Nanobody recognition of a Micrococcaceae primase-associated domain

The target was a DNA primase/nucleoside triphosphatase C-terminal domain-containing protein from Micrococcaceae, possibly represented here by a single domain.

Target sequence: MEHEQIESFLNEAVSADPGADEGLSRDELFGLYTSWCFLNQRKPVADSVLWAKLRERQINPDHNTLAMIGPAAADYILASAPAIT

Starting nanobody: EVQLLESGGGLVQPGGSLRLSCAASGFTVDKKQMSWVRQAPGKGPEWVSGIMSRSGTTYYADSVKGRFTISRDNSKNTLYLQMNSLRAEDTAVYYCARPGGSSSGGGGAYRGQGTLVTVSS

Co-folded model of the target and the binder:
Amino acid sequence: MEHEQIESFLNEAVSADPGADEGLSRDELFGLYTSWCFLNQRKPVADSVLWAKLRERQINPDHNTLAMIGPAAADYILASAPAIT
Amino acid sequence: EVQLLESGGGLVQPGGSLRLSCAASGFTVDKKQMSWVRQAPGKGPEWVSGIMSRSGTTYYADSVKGRFTISRDNSKNTLYLQMNSLRAEDTAVYYCARPGGSSSGGGGAYRGQGTLVTVSS
Repeated sequence: MEHEQIESFLNEAVSADPGADEGLSRDELFGLYTSWCFLNQRKPVADSVLWAKLRERQINPDHNTLAMIGPAAADYILASAPAIT
Repeated sequence: EVQLLESGGGLVQPGGSLRLSCAASGFTVDKKQMSWVRQAPGKGPEWVSGIMSRSGTTYYADSVKGRFTISRDNSKNTLYLQMNSLRAEDTAVYYCARPGGSSSGGGGAYRGQGTLVTVSS
């Protein structure tokens, strides 16, 4: 159940961006994950579980080339980003 | 500092076209994944389109695929959204965005103040 939840999150909200100078930070990944959980009416698991799942996929939560996509990215961006102008 | 300034919104009839612009400063648009998100009045946010940093690979939500085109002009440091065959359901405030980075200790993504697109008869 927790593994299926995180698998769905990764498939729906995250994509690879090869060649990027930097990817997503831990804060961005967890924030995006909590937005995905909110949109899917799921309770988020502890962040340590998320990091363990990423490492199983050879993804370093501190050094990656991931990008955010999909409805969770939209929720995260509008809920957490300050207005800049 | 990072700044994003959207422009090009306005009132247009169904079937019409608009091109939105997002002028970026404080970073180069080809160094970060860039995206457009929108929020219709009284609705939740919707992800519209994205463009990957180096590869330039583009992605679209099913609701806009075939009608909208994301692009960038690195010489002007500007992101674009070409919107064709506009429909009433495309009415929203449109924001350009990028993921956060190692900036001044702030987490989260960056976005501008948005530009309103109204599609109405």

The site on the target comprised an acidic loop bearing D17, D21 and E22, the helical residue E28, a strand from L66 to M68, and a largely hydrophobic helix, including Y76, I77 and L78, that led into the C-terminal tail. The starting nanobody met the acidic loop with CDR1 and CDR2, and the hydrophobic helix with its framework and CDR3.

All structures were computed, and effects came from comparing predicted interfaces, with nothing measured. Each round modified the working design, meaning the best so far. Numbering runs sequentially along each chain, without an antibody scheme, and residues belong to the binder unless assigned to the target.

1. R54L, A97V and G100A together were expected to reduce affinity. Leucine kept R54's contact with target G19 but could not form its salt bridge to target D21 or its hydrogen bond to the loop backbone. Position 100 lost its backbone bond to target E28, while V97 still touched target I77. The lost polar links plausibly explained the decline.

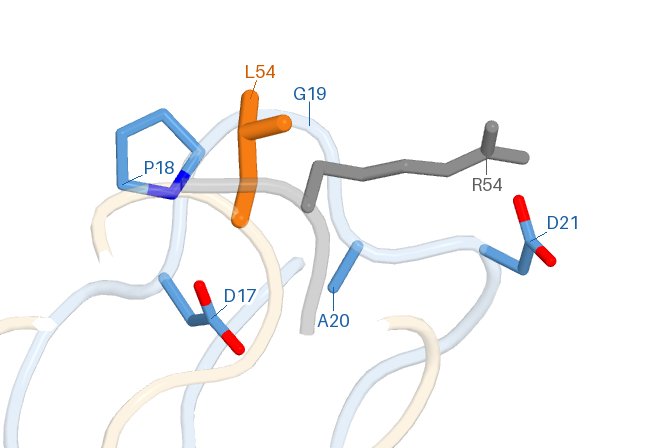
R54L beside target D17 to D21, with the old side chain gray, the new one orange and target residues blue. In every panel, a dashed line is a polar contact in that particular model; the text counts only contacts that most of the models share.

2. S53R alone was expected to reduce affinity. Serine had hydrogen-bonded to target D17 through both backbone and hydroxyl, whereas the arginine variant could not be placed reliably. A small polar group apparently suited this spot better than a long one, even of complementary charge.

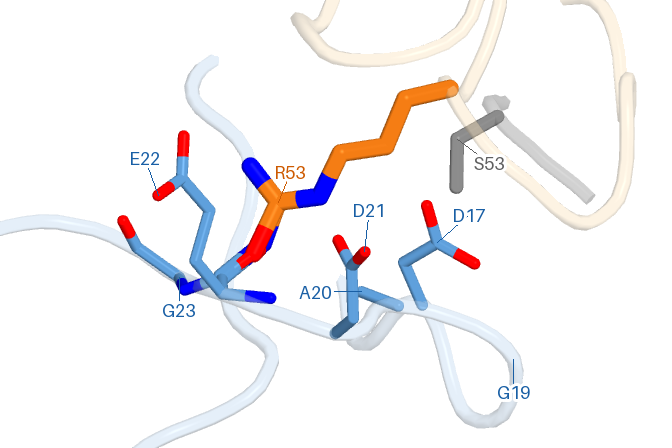
S53R with target D17 and G19 to G23.

3. With S102T, expected affinity stayed about the same. Both serine and threonine only grazed target E22, so the added methyl group probably had little to act on. The starting nanobody remained the working design.

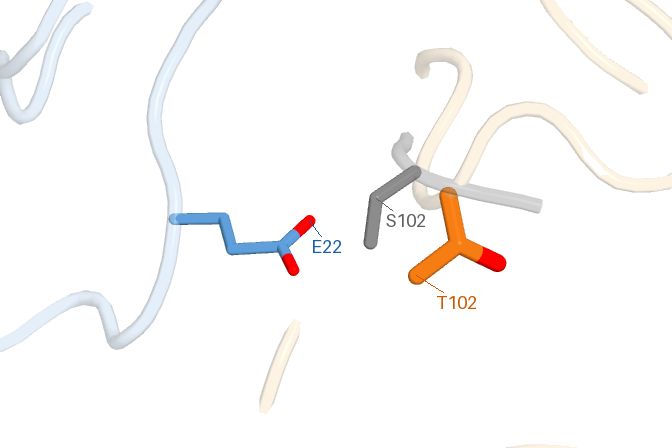
S102T near target E22.

4. K31S, P99N and G101K were jointly expected to enhance affinity, and all were carried forward. Proline had scarcely reached the target; in a shifted pose, N99 rested against target M68 and bonded to its backbone through both main chain and side chain. The K101 backbone bonded to target E28, and S102 and S103 to target E22. These gains apparently outweighed the lost salt bridges from K31 to target D21 and from K32 to target E22.

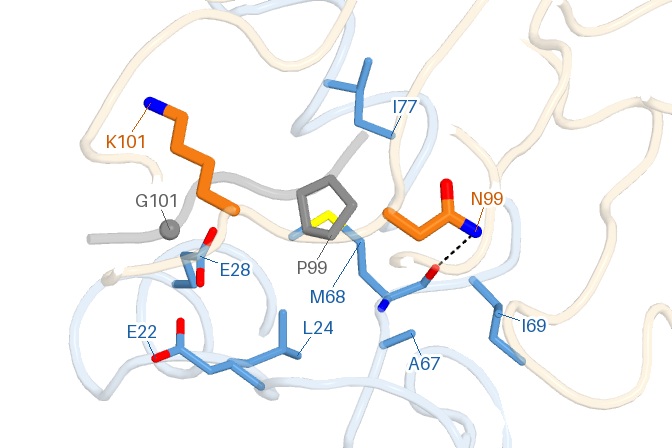
P99N and G101K among target residues including E22, E28 and M68.

5. The reversion N99P was expected to reduce affinity sharply. Proline still lay against target M68, but the hydrogen bonds from position 99 vanished and the pose moved. Proline has neither a backbone NH nor a polar side chain, suggesting that asparagine's value lay in bonding to the strand.

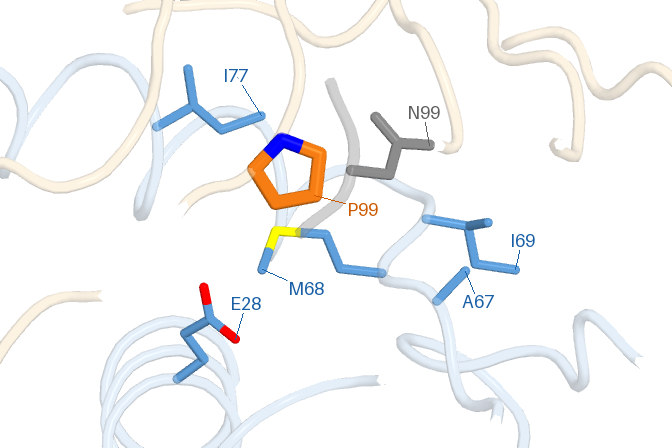
N99P with target E28, A67 to I69, and I77.

6. Reduced affinity was also expected from M52Y, S104K and Y110K combined. Y52 added a hydrogen bond to target S15, and K104 hardly reached target D21. Y110 had bonded to target E28 and leaned on target Y76 and I77, whereas lysine touched target I84 instead. Losing that ring may have mattered, though other CDR3 hydrogen bonds disappeared too.

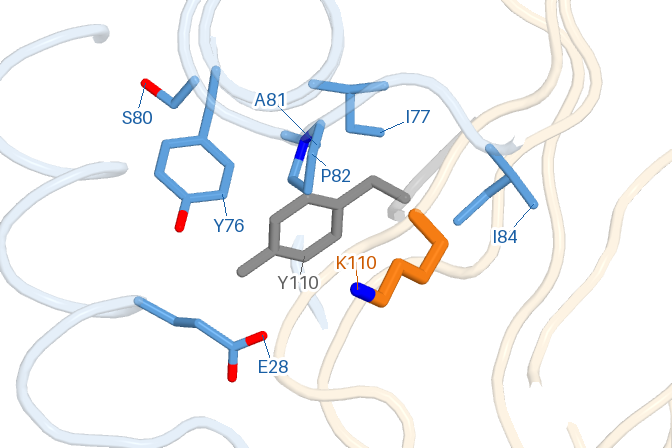
Y110K among target residues including E28, Y76, I77 and I84.

7. The set S53P, N99S and K101R was expected to reduce affinity. The pose shifted, and the three positions gave up their bonds: 53 to target D17 and A20, 99 to target M68, and 101 to target E28. A restored salt bridge from K32 to target E22 apparently could not compensate, but no single replacement could be blamed.

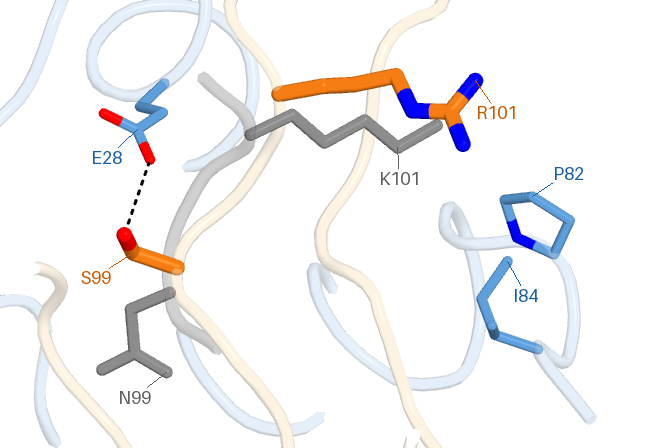
N99S and K101R near target E28, P82 and I84, with the old binder superimposed on the new pose.

8. S31D left expected affinity essentially unchanged. Serine had only brushed target A20 and D21, and aspartate put a negative charge near the latter. Like charges repel, but a peripheral position may have allowed water to screen them.

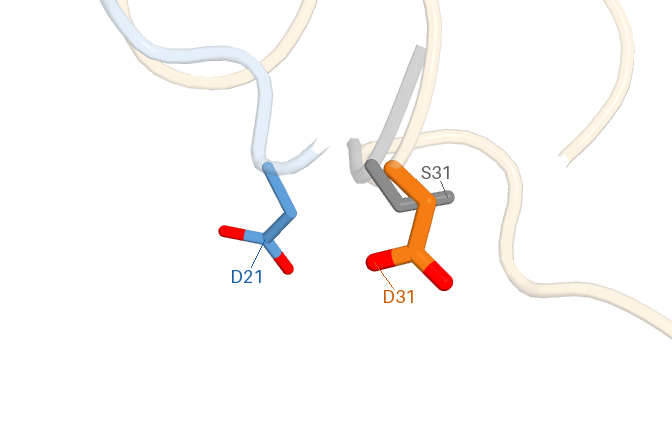
S31D beside target D21.

9. For N99F, a large reduction in affinity was expected. Phenylalanine contacted target M68 and I77 but made none of asparagine's hydrogen bonds to the strand. Added hydrophobic contact seemed a poor substitute for them, despite the nonpolar neighbours.

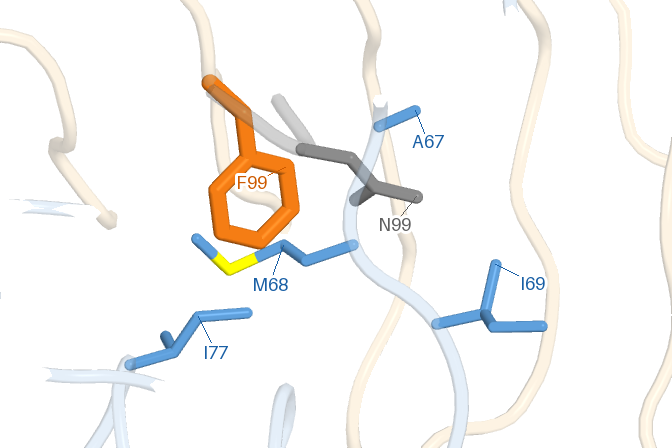
N99F with target A67, M68, I69 and I77.

10. N99W, too, was expected to reduce affinity greatly. Tryptophan lay against target M68 and I77 without bonding to the strand, the pose shifted, and K101 lost its bond to target E28. As with proline and phenylalanine, mere contact appeared insufficient here.

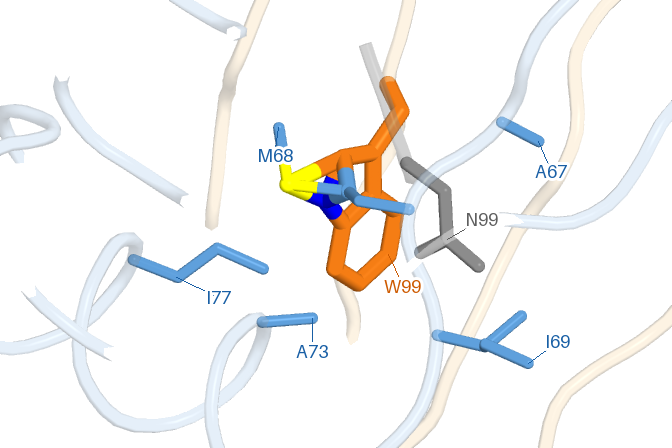
N99W with target A67 to I69, A73 and I77.

11. The replacement S102R was expected to reduce affinity. Serine in this working design hydrogen-bonded to target E22; arginine found no stable partner, despite the nearby acids. The pose moved, N99 lost its main-chain bond to target M68, and Y110 lost packing against target E28 and Y76, suggesting a wider disturbance of CDR3.

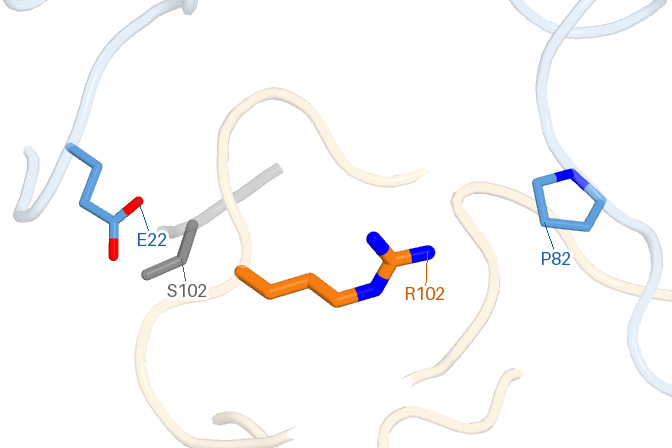
S102R with target E22 and P82.

12. Together, Q33A, N99P and K101G were expected to reduce affinity. Alanine largely withdrew from target A67, and proline again forfeited the bonds to target M68 as the pose shifted. Glycine kept the backbone bond to target E28, which therefore did not require lysine. The contacts did not explain why the decline was milder than with N99P alone.

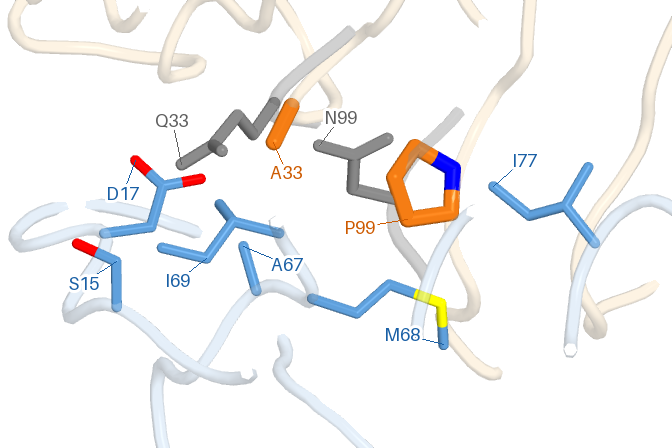
N99P and Q33A among target residues including D17, A67 and M68.

13. Q33Y was expected to enhance affinity and joined the working design. Glutamine had touched target A67; tyrosine covered target I69 as well, its broad ring plausibly suiting this nonpolar patch. S31 gained a backbone bond, and K32 a salt bridge, to target D21. S102 lost its bond to target E22, and N99 its packing and main-chain bond with target M68, although the asparagine side chain stayed bonded.

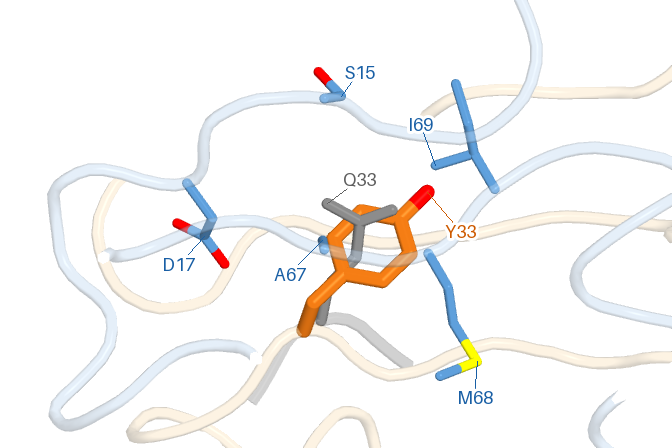
Q33Y with target S15, D17 and A67 to I69.

14. A steep reduction in affinity was expected when S31I, S53G and G108Q were combined. Glycine lost serine's bonds to target D17, G19 and A20, position 31 lost its backbone bond to target D21, and Q108 merely skimmed target Y76 and S80. In the altered pose, K32 also parted from target D21. A loosened hold on the acidic loop was the likely cause.

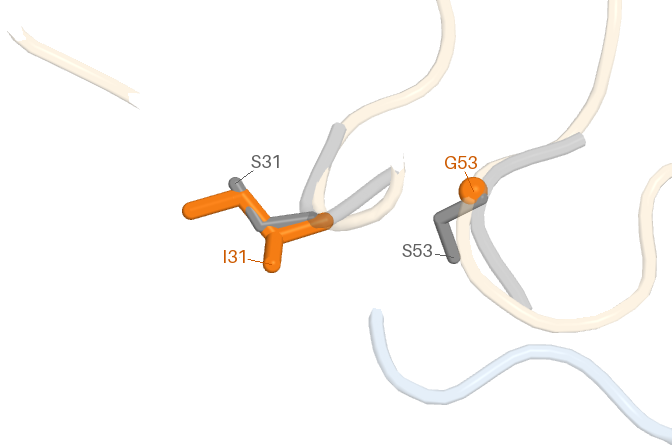
S53G and S31I, with the old binder superimposed on the new pose and no target residue near enough to draw.

15. Y33N, M52V and S53P were expected to reduce affinity severely. The former residues had covered target A67 and I69, touched target A16 and D17, and hydrogen-bonded to the acidic loop, respectively. No dependable pose emerged for the variant, so disruption of these contacts could only be inferred.

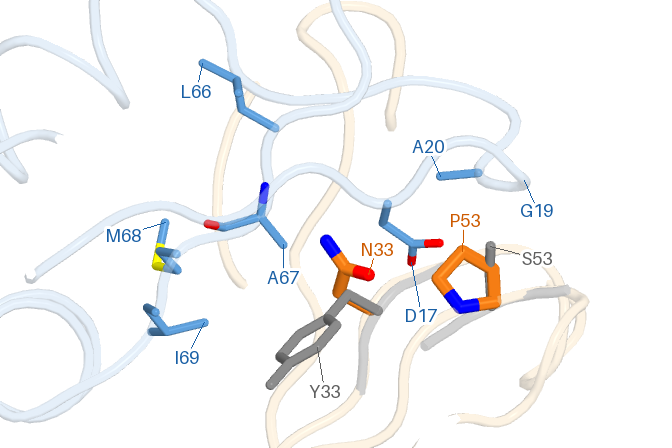
S53P and Y33N superimposed on the earlier design's pose, with target D17, G19, A20 and L66 to I69.

16. M52N, S102T and Y110M together were expected to enhance affinity and were retained. Where M52 had only packed against the target, asparagine hydrogen-bonded to target D17 and the backbone of target A16. Y110 by then had no persistent contact, whereas flexible methionine settled against target M68 and Y76. T102 made only glancing contacts, so the other two replacements were the likelier contributors, though neither was tested alone.

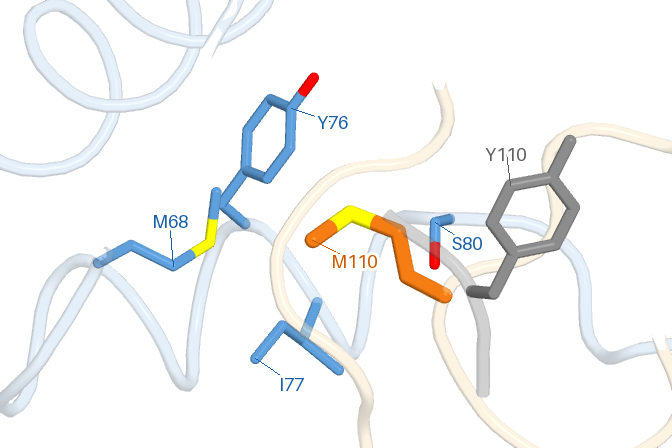
Y110M with target M68, Y76, I77 and S80.

The best design overall came from round 16 and carried K31S, Q33Y, M52N, P99N, G101K, S102T and Y110M. Its interface was predicted with confidence, and its expected affinity was far above that of the starting nanobody.

Final sequence: EVQLLESGGGLVQPGGSLRLSCAASGFTVDSKYMSWVRQAPGKGPEWVSGINSRSGTTYYADSVKGRFTISRDNSKNTLYLQMNSLRAEDTAVYYCARNGKTSSGGGGAMRGQGTLVTVSS

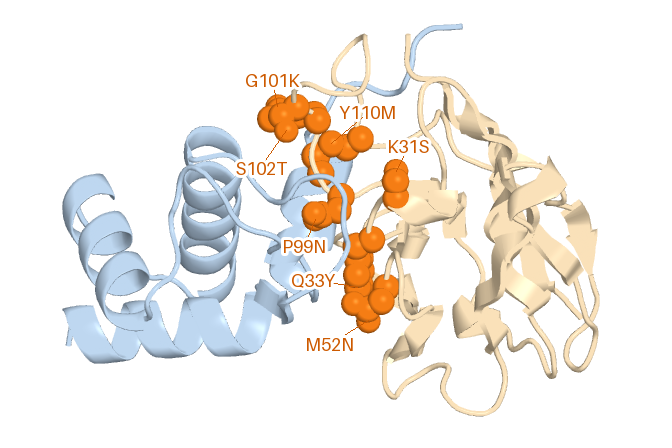
The whole final complex, with the target pale blue, the binder pale orange and side chains that differ from the start as orange spheres.

At the target's acidic loop, the predictions favored compact hydrogen-bonding residues, S53 and probably N52, with K32 supplying salt bridges to target D21 and E22. Along the strand, they favored asparagine at 99, bonded to the backbone of target L66 and M68, and tyrosine at 33 over target A67 and I69. The hydrophobic helix was covered by A97, M110 and the framework residues V37, P45, Y95 and R111, although the framework was never varied. Position 31 tolerated aspartate, and 102 accepted serine or threonine. The predictions argued against proline or large aromatic residues at 99, against giving up serine at 53, and against placing arginine at 53 or 102 merely because the neighbouring surface was acidic.